The target is an SRPBCC family protein from a bacterium of the class Acidimicrobiia; proteins of this family typically fold a curved sheet around a long helix. The site is a patch where strands meet a helix, with greasy and aromatic side chains set among many arginines and lysines. The binder is a 93-residue minibinder.

Target sequence: MHTSAELVVDDATTAELFEHVATLDRYPPWMRLVHRVEPAEPDGGRPAWWVELRGRIGPFARSKRLRMVRTLHEPGERVRFERAEYDERDHAAWTLTATVADVPGGARVVTDLEYTGSVWIGGALRRVLDDEIRRGRGLLTELVVSGRTR

Starting binder: GRKPTREEIEAFIALAREFKRRMPPKTAISSLGFLIRLESKKQGGNFYDEFFAIIERLFSDESEEEIEEELDFGYFFAEFFGEDDESDIEIVN

The predicted pose of the binder on its target:
Amino acid sequence: MHTSAELVVDDATTAELFEHVATLDRYPPWMRLVHRVEPAEPDGGRPAWWVELRGRIGPFARSKRLRMVRTLHEPGERVRFERAEYDERDHAAWTLTATVADVPGGARVVTDLEYTGSVWIGGALRRVLDDEIRRGRGLLTELVVSGRTR
Amino acid sequence: GRKPTREEIEAFIALAREFKRRMPPKTAISSLGFLIRLESKKQGGNFYDEFFAIIERLFSDESEEEIEEELDFGYFFAEFFGEDDESDIEIVN
Repeated sequence: MHTSAELVVDDATTAELFEHVATLDRYPPWMRLVHRVEPAEPDGGRPAWWVELRGRIGPFARSKRLRMVRTLHEPGERVRFERAEYDERDHAAWTLTATVADVPGGARVVTDLEYTGSVWIGGALRRVLDDEIRRGRGLLTELVVSGRTR
Repeated sequence: GRKPTREEIEAFIALAREFKRRMPPKTAISSLGFLIRLESKKQGGNFYDEFFAIIERLFSDESEEEIEEELDFGYFFAEFFGEDDESDIEIVN
């Protein structure tokens, strides 16, 4: 399953936007699904993270822990993270690719998700991700604006 | 898979009525789908058909298609977040 979502930030450069998507520890402030991120041991010199995804359904909340490795880093342009667990359990594969580009009046990030779960589960996951992107647009814009004062 | 007992059916009806009172219809239905999946896994059975009929009756203002979509989303939530052995369910309201 492959799904893609686009998010535009007005008055941002690609460098400003990329700063907020290049490492997974920068995601929780704007992507609520990514609840907690902690450093993990690098994988062959590539940075890695323990990621807690957290979802809510009605009065219930539940978390899922993943190990993710940054497998592609093209500064200011594109980044890719891939699930890589230490154990021998058969985990669904996850690949998240973020690509930034200029647009008139700002910059955009295109998020591509590849997931090897069933088509049924993948369709519901698209609904979750679309909701997160819609919710996160204002938050990411605010982070970019406030990040200019660093 | 076994069928639910009368007591389990009555408990589910009471729960579904409470969810209907406390939250929007789609949220109530998807939350019930989450619980049906968890209970079905726990019992090693499939209670979907029996509990789907109950939900259709209690949420009669919603179309069958909308009910099925929300139940299936609740099932997805249970499956996706249930992969980890250490995952606990937290009540947040």

On the target, strand residues L53 to K64 form one side of the site, with W94 and Y115 nearby, and helix residues W120 to V128 form another. The binder covers them with helix 2, helix 4 and its C-terminal tail, helped by F19 on helix 1. Every structure and outcome below is computed, not measured, so real experiments could disagree. Each variant is compared with the best design so far, which changes only when a variant is predicted to bind better.

## Variant 1: E70L/F76M

Both positions lie on the binder's helix 4. E70 forms a salt bridge with target R127, and F76 packs against I121, A124 and L125. What happens to affinity for the target when E70L/F76M is introduced into the binder?

Predicted affinity falls, plainly. L70 has no steady contact with the target, while M76 still packs on I121 and A124 and adds W120. A likely reason is charge: leucine cannot pair with R127. The two substitutions came together, so the blame can't be divided. The starting design stays the best so far.

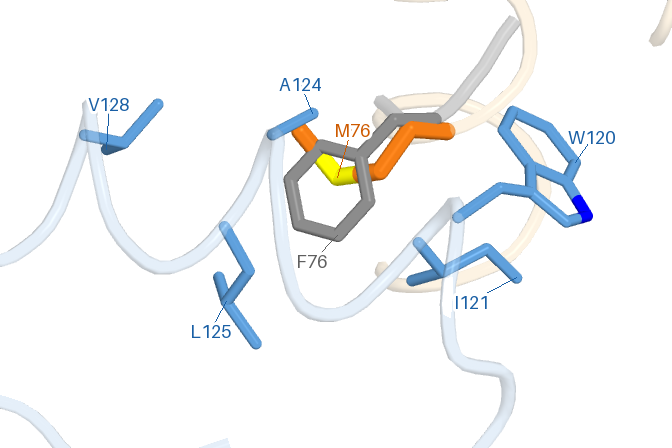
Close-up of F76M, with the old side chain in gray, the new one in orange and target residues W120, I121, A124, L125 and V128 in blue. Here and below, any dashes link polar atoms that lie close in one sampled model; the text follows the consensus of the predictions, so the two can differ.

## Variant 2: D72I/D88W

D72, on helix 4, packs on target W120. D88, in the tail, only brushes A61 and R62. Does D72I/D88W bring about stronger binding than that of the best design so far?

No; predicted binding about matches it. I72 keeps the W120 contact. W88 reaches E52 and S63 and pairs backbone to backbone with S63. Elsewhere, though, binder F76 lets go of A124 and L125, and F77 of R62, so gains and losses may roughly cancel. The best design so far is unchanged.

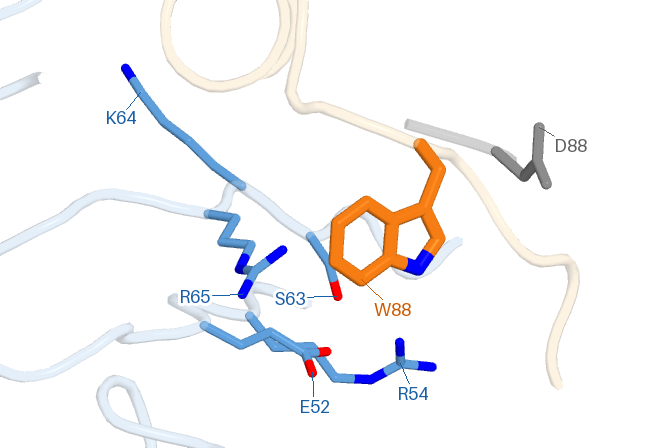
Close-up of D88W beside target residues E52, R54, S63, K64 and R65.

## Variant 3: F80Q/D84W

F80, near the end of helix 4, packs on target L53, K64 and W94, and its backbone hydrogen-bonds to K64. D84, just past the helix, lies close to K64 with little real contact. Is the F80Q/D84W variant worth pursuing for binding?

No, it is predicted to bind far worse. The model finds no dependable placement for either new side chain, so there are no contacts to read. One plausible factor is polarity: glutamine is a poor match for the greasy surroundings F80 occupied. The variant is dropped.

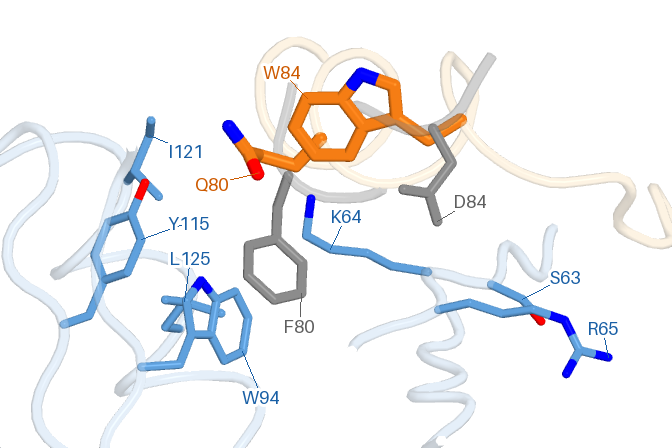
Close-up of F80Q and D84W with target residues S63, K64, R65, W94, Y115, I121 and L125.

## Variant 4: F34I/F76L

F34, on helix 2, packs on target I57, F60 and R62. F76 sits against I121, A124 and L125. If F34I/F76L were adopted, would it be worth keeping for binding purposes?

No, predicted binding declines with it, and by a large margin. I34 keeps I57 and F60 but loses R62; L76 touches only W120. Binder F80 also gives up L53 and its backbone bond to K64. Both new side chains are smaller and lack a ring, which probably leaves the site less well covered. The best design so far stands.

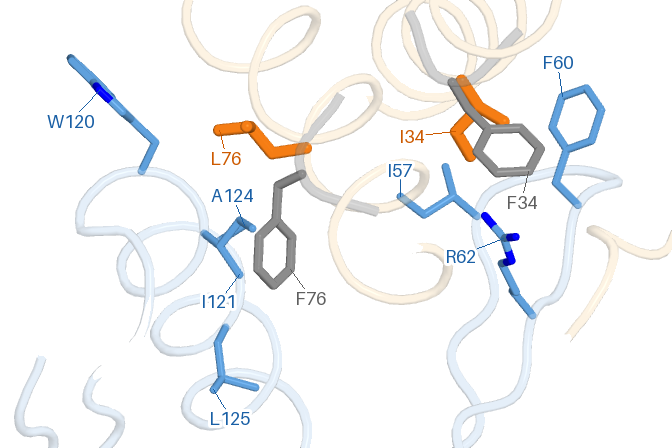
Close-up of F76L and F34I with target residues I57, F60, R62, W120, I121, A124 and L125.

## Variant 5: F34I/G82H

F34I returns, now beside a different partner. F34 packs on target I57, F60 and R62, while G82, near the end of helix 4, just grazes R62. Would swapping the best design so far for the F34I/G82H variant improve our hit against the target?

No, the prediction is a plain setback. H82 gains a hydrogen bond to R62, yet I34 again loses its own packing there. The flat phenylalanine ring may suit R62 better than isoleucine does, though G82H could share the blame. Nothing is carried forward.

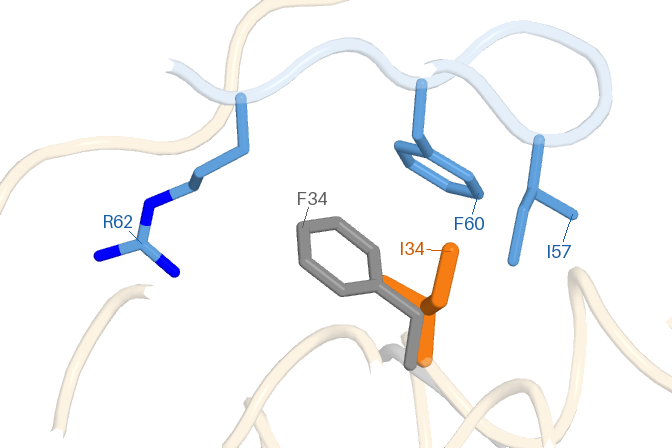
Close-up of F34I with target residues I57, F60 and R62.

## Variant 6: S31E/N93E

S31, on helix 2, skims target residues I57 to F60. N93, the last residue of the tail, packs on P59. Could S31E/N93E give the binder a tighter hold on the target?

No, a much looser hold is predicted. That is surprising, because E31 packs on I57 and P59 and hydrogen-bonds to the backbone of G58. E93 does lose P59, and S30 loses I57, but these contacts don't explain so large a drop. The best design so far remains.

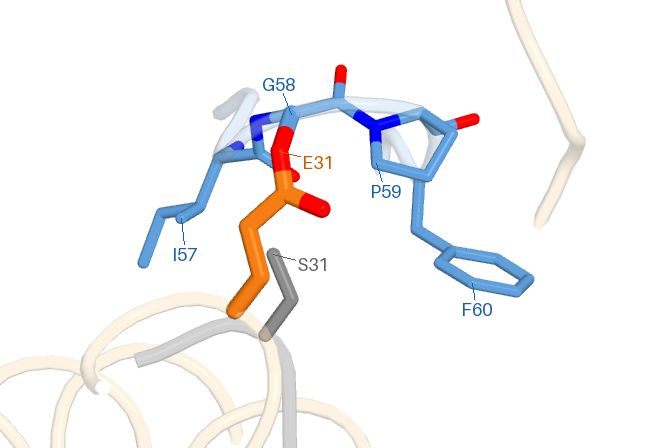
Close-up of S31E with target residues I57, G58, P59 and F60.

## Variant 7: F34I/F73T/I91P

F34 packs on target I57, F60 and R62. F73, on helix 4, packs on I57, A124, R127 and V128. I91, in the tail, packs on F60. What happens to affinity for the target when F34I/F73T/I91P is introduced into the binder?

Predicted affinity falls steeply. T73 hydrogen-bonds to R127 but gives up its greasy neighbors, P91 has no steady contact, and I34 loses R62 once more. Binder F19 also leaves F60, and E90 loses its salt bridge with R54. The likeliest common thread is lost greasy surface, shared among the three. The variant is set aside.

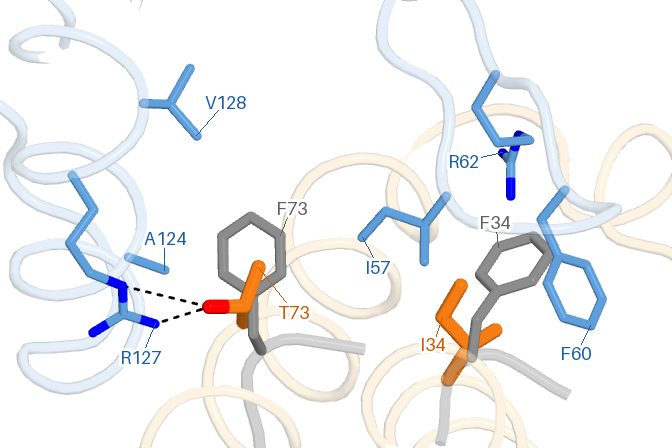
Close-up of F73T and F34I with target residues I57, F60, R62, A124, R127 and V128.

## Variant 8: G82A/D85G

G82 grazes target R62 from the end of helix 4. D85, in the loop that follows, has no steady contact. Does G82A/D85G bring about stronger binding than that of the best design so far?

Yes, plainly stronger binding is predicted. Yet A82 still only grazes R62, and G85 comes no nearer than a light touch on R89. Elsewhere F76 trades A124 and L125 for W120, F77 gains V128 and E79 gains I121. The same shifts appeared with S31E/N93E, which did badly, so they don't explain the gain. Both substitutions are carried forward.

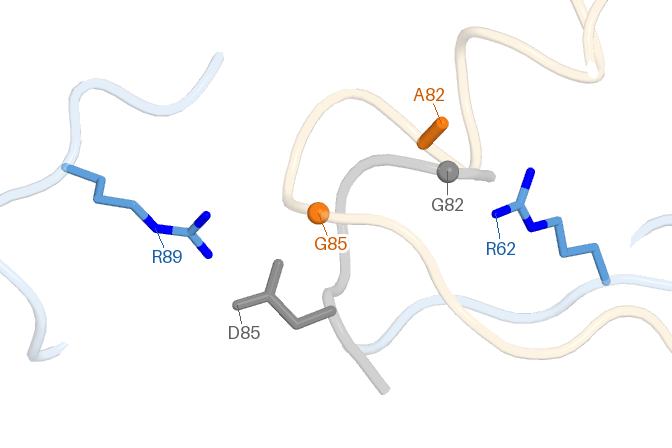
Close-up of G82A and D85G with target residues R62 and R89.

## Variant 9: S31R/E83D

S31 skims target residues I57 to F60. E83, at the start of the tail, forms a salt bridge with K64 and also hydrogen-bonds to and packs on Y115. Is the S31R/E83D variant worth pursuing for binding?

No, it is predicted to bind far worse. Neither new side chain has a dependable modelled position, so the contacts can't say why. Arginine does bring bulk and positive charge to a site already rich in positive charge, which may hurt. The G82A/D85G design remains the best so far.

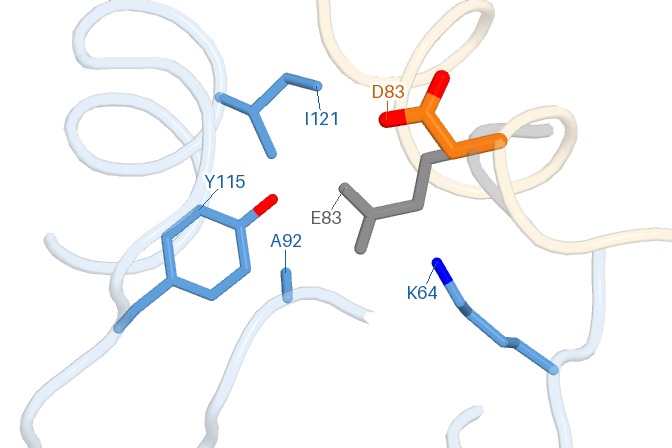
Close-up of E83D with target residues K64, A92, Y115 and I121.

## Variant 10: F77K/E86R

F77, on helix 4, packs on target G55, I57 and V128. E86, in the tail, forms a salt bridge with R62. If F77K/E86R were adopted, would it be worth keeping for binding purposes?

No, predicted binding declines sharply with it. K77 keeps the packing and adds a hydrogen bond to the backbone of R56, but R86 has no steady contact. Both substitutions add positive charge facing a basic surface, and E86R also removes a charge pair, so repulsion is a reasonable suspect. Neither is kept.

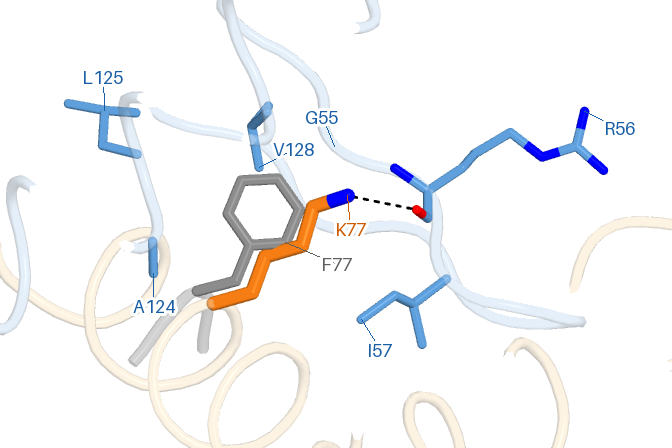
Close-up of F77K with target residues G55, R56, I57, A124, L125 and V128.

## Variant 11: F76M/F80Y/F81I

All three residues are on helix 4. In the best design so far, F76 packs on target W120 and I121; F80 on L53, K64, W94, Y115, I121 and L125, with its backbone bonded to K64; and F81 on L53 to G55 and R62 to K64. Would swapping the best design so far for the F76M/F80Y/F81I variant improve our hit against the target?

No, the prediction is a severe setback. None of the three new side chains is placed dependably, so the model offers no contact-level reason and no way to separate them. The variant is dropped.

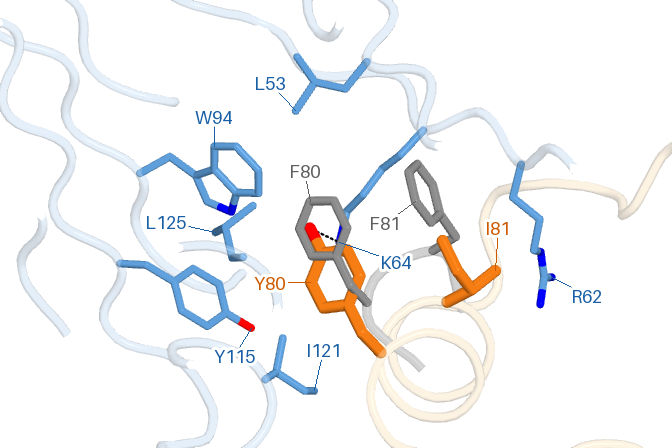
Close-up of F80Y and F81I with target residues L53, R62, K64, W94, Y115, I121 and L125.

## Variant 12: E69L/F80Y

F80Y is tried again with a new partner. E69, on helix 4, hardly meets target R127, while F80 has the broad packing just described. Could E69L/F80Y give the binder a tighter hold on the target?

No, a far looser hold is predicted. Y80 keeps its backbone bond to K64, stays on K64, W94 and Y115, and gains a hydrogen bond to W94. It loses L53, I121 and L125, however, and L69 touches nothing steadily. Tyrosine's polar hydroxyl may fit poorly among those greasy side chains. The best design so far holds.

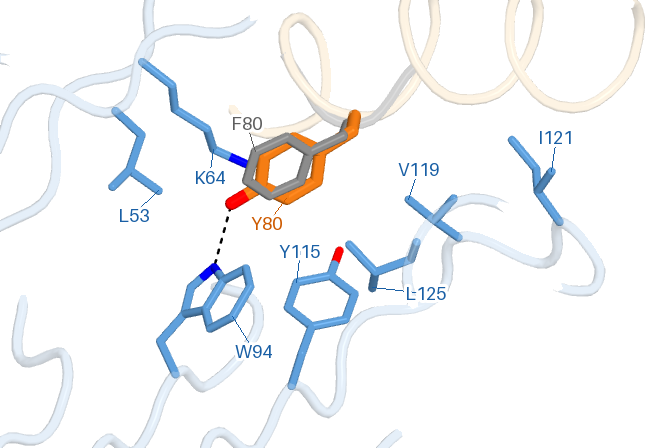
Close-up of F80Y with target residues L53, K64, W94, Y115, V119, I121 and L125.

## Variant 13: I55V/E66T/I89V

I55, on helix 3, and E66, on helix 4, have no steady contact with the target. I89, in the tail, packs on target F60 and R62. What happens to affinity for the target when I55V/E66T/I89V is introduced into the binder?

Predicted affinity rises, plainly. V89 keeps both of its neighbors, and the other two positions still touch nothing. The one new feature is binder R37 sitting near R62, two like charges that should not help. The contacts leave the gain unexplained, and no single substitution can claim it. All three are carried forward.

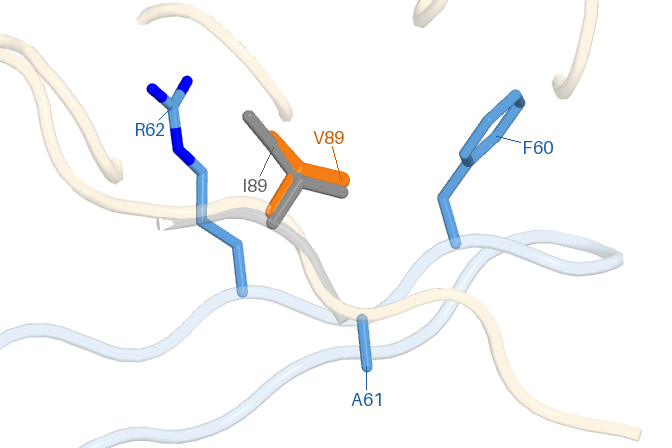
Close-up of I89V with target residues F60, A61 and R62.

## Variant 14: F80L/V92Y

F80 has its broad packing and backbone bond to K64. V92, near the end of the tail, packs on target R56 and P59 and pairs backbone to backbone with P59. Does F80L/V92Y bring about stronger binding than that of the best design so far?

Yes, plainly stronger binding is predicted. L80 touches less than F80 did, but keeps W94, I121, L125 and the backbone bond. Y92 keeps the backbone pairing, packs on R56 and A61, and hydrogen-bonds to R54. That added polar contact may help, though the pair was never split. Both are carried forward.

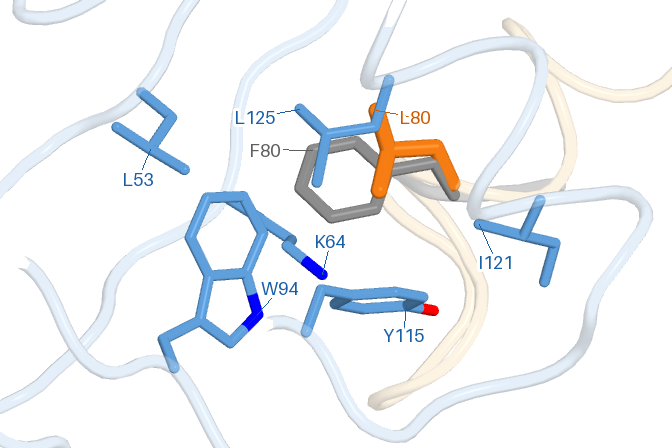
Close-up of F80L with target residues L53, K64, W94, Y115, I121 and L125.

## Variant 15: F19L/E83D

F19, on helix 1, packs on target P59 and F60. E83 has its salt bridge with K64 and its contacts with Y115. Is the F19L/E83D variant worth pursuing for binding?

No, it is predicted to bind far worse. L19 has no steady contact, and D83 hardly reaches K64 and loses Y115. Binder D84 also loses its salt bridge with K64. Aspartate carries the same charge as glutamate on a shorter side chain, which may be why it falls short, but F19L could matter as much. The variant is not kept.

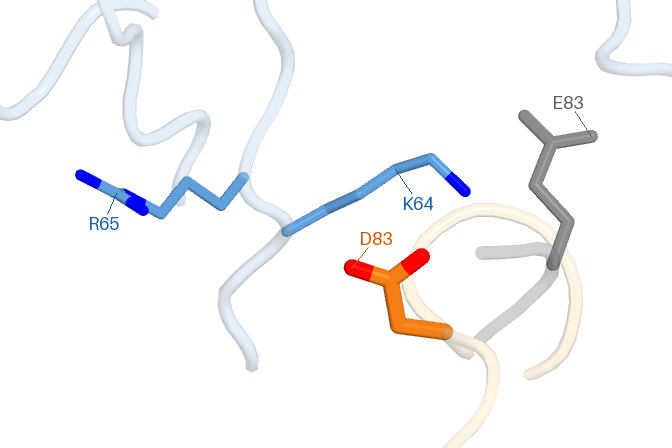
Close-up of E83D near target residues K64 and R65, with the old binder laid onto the new pose.

## The best design and what this target wants

The best design overall is the F80L/V92Y variant, which also carries G82A, D85G, I55V, E66T and I89V. It is predicted to bind far better than the starting binder.

Final binder: GRKPTREEIEAFIALAREFKRRMPPKTAISSLGFLIRLESKKQGGNFYDEFFAIVERLFSDESEETIEEELDFGYFFAELFAEDGESDVEIYN

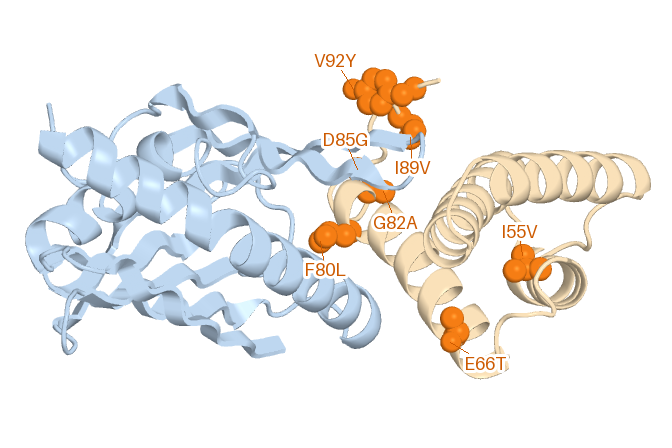
The whole final complex, with the target in pale blue, the binder in pale orange and the side chains that differ from the start shown as orange spheres.

The predictions favor a greasy face on the binder, mostly aromatic, ringed by negative charge. F34, F73, F76, F77 and F81 carry its center, with F19 at the edge, and every variant replacing one of them is predicted to bind worse. F34I fails with three different sets of partners, the most consistent warning here, though it is never tested alone. Position 80 is different: leucine appears in a better variant, while glutamine and tyrosine appear only in much worse ones. It seems to want a greasy side chain without added polarity.

Around that face, acids suit the target's basic residues: E70 meets R127, E83 meets K64, E86 meets R62 and E90 meets R54. Length may matter as well as charge, since both variants with E83D do badly. In the tail, Y92 combines packing with a hydrogen bond to R54.

What to avoid, on these predictions, is adding positive charge toward this surface, trading large greasy side chains for smaller or polar ones, and crowding S31, where both glutamate and arginine appear in much worse variants. Because substitutions always came in groups, these are leanings, not proofs. A new contact is no guarantee either: several variants gained hydrogen bonds and were still predicted to bind worse.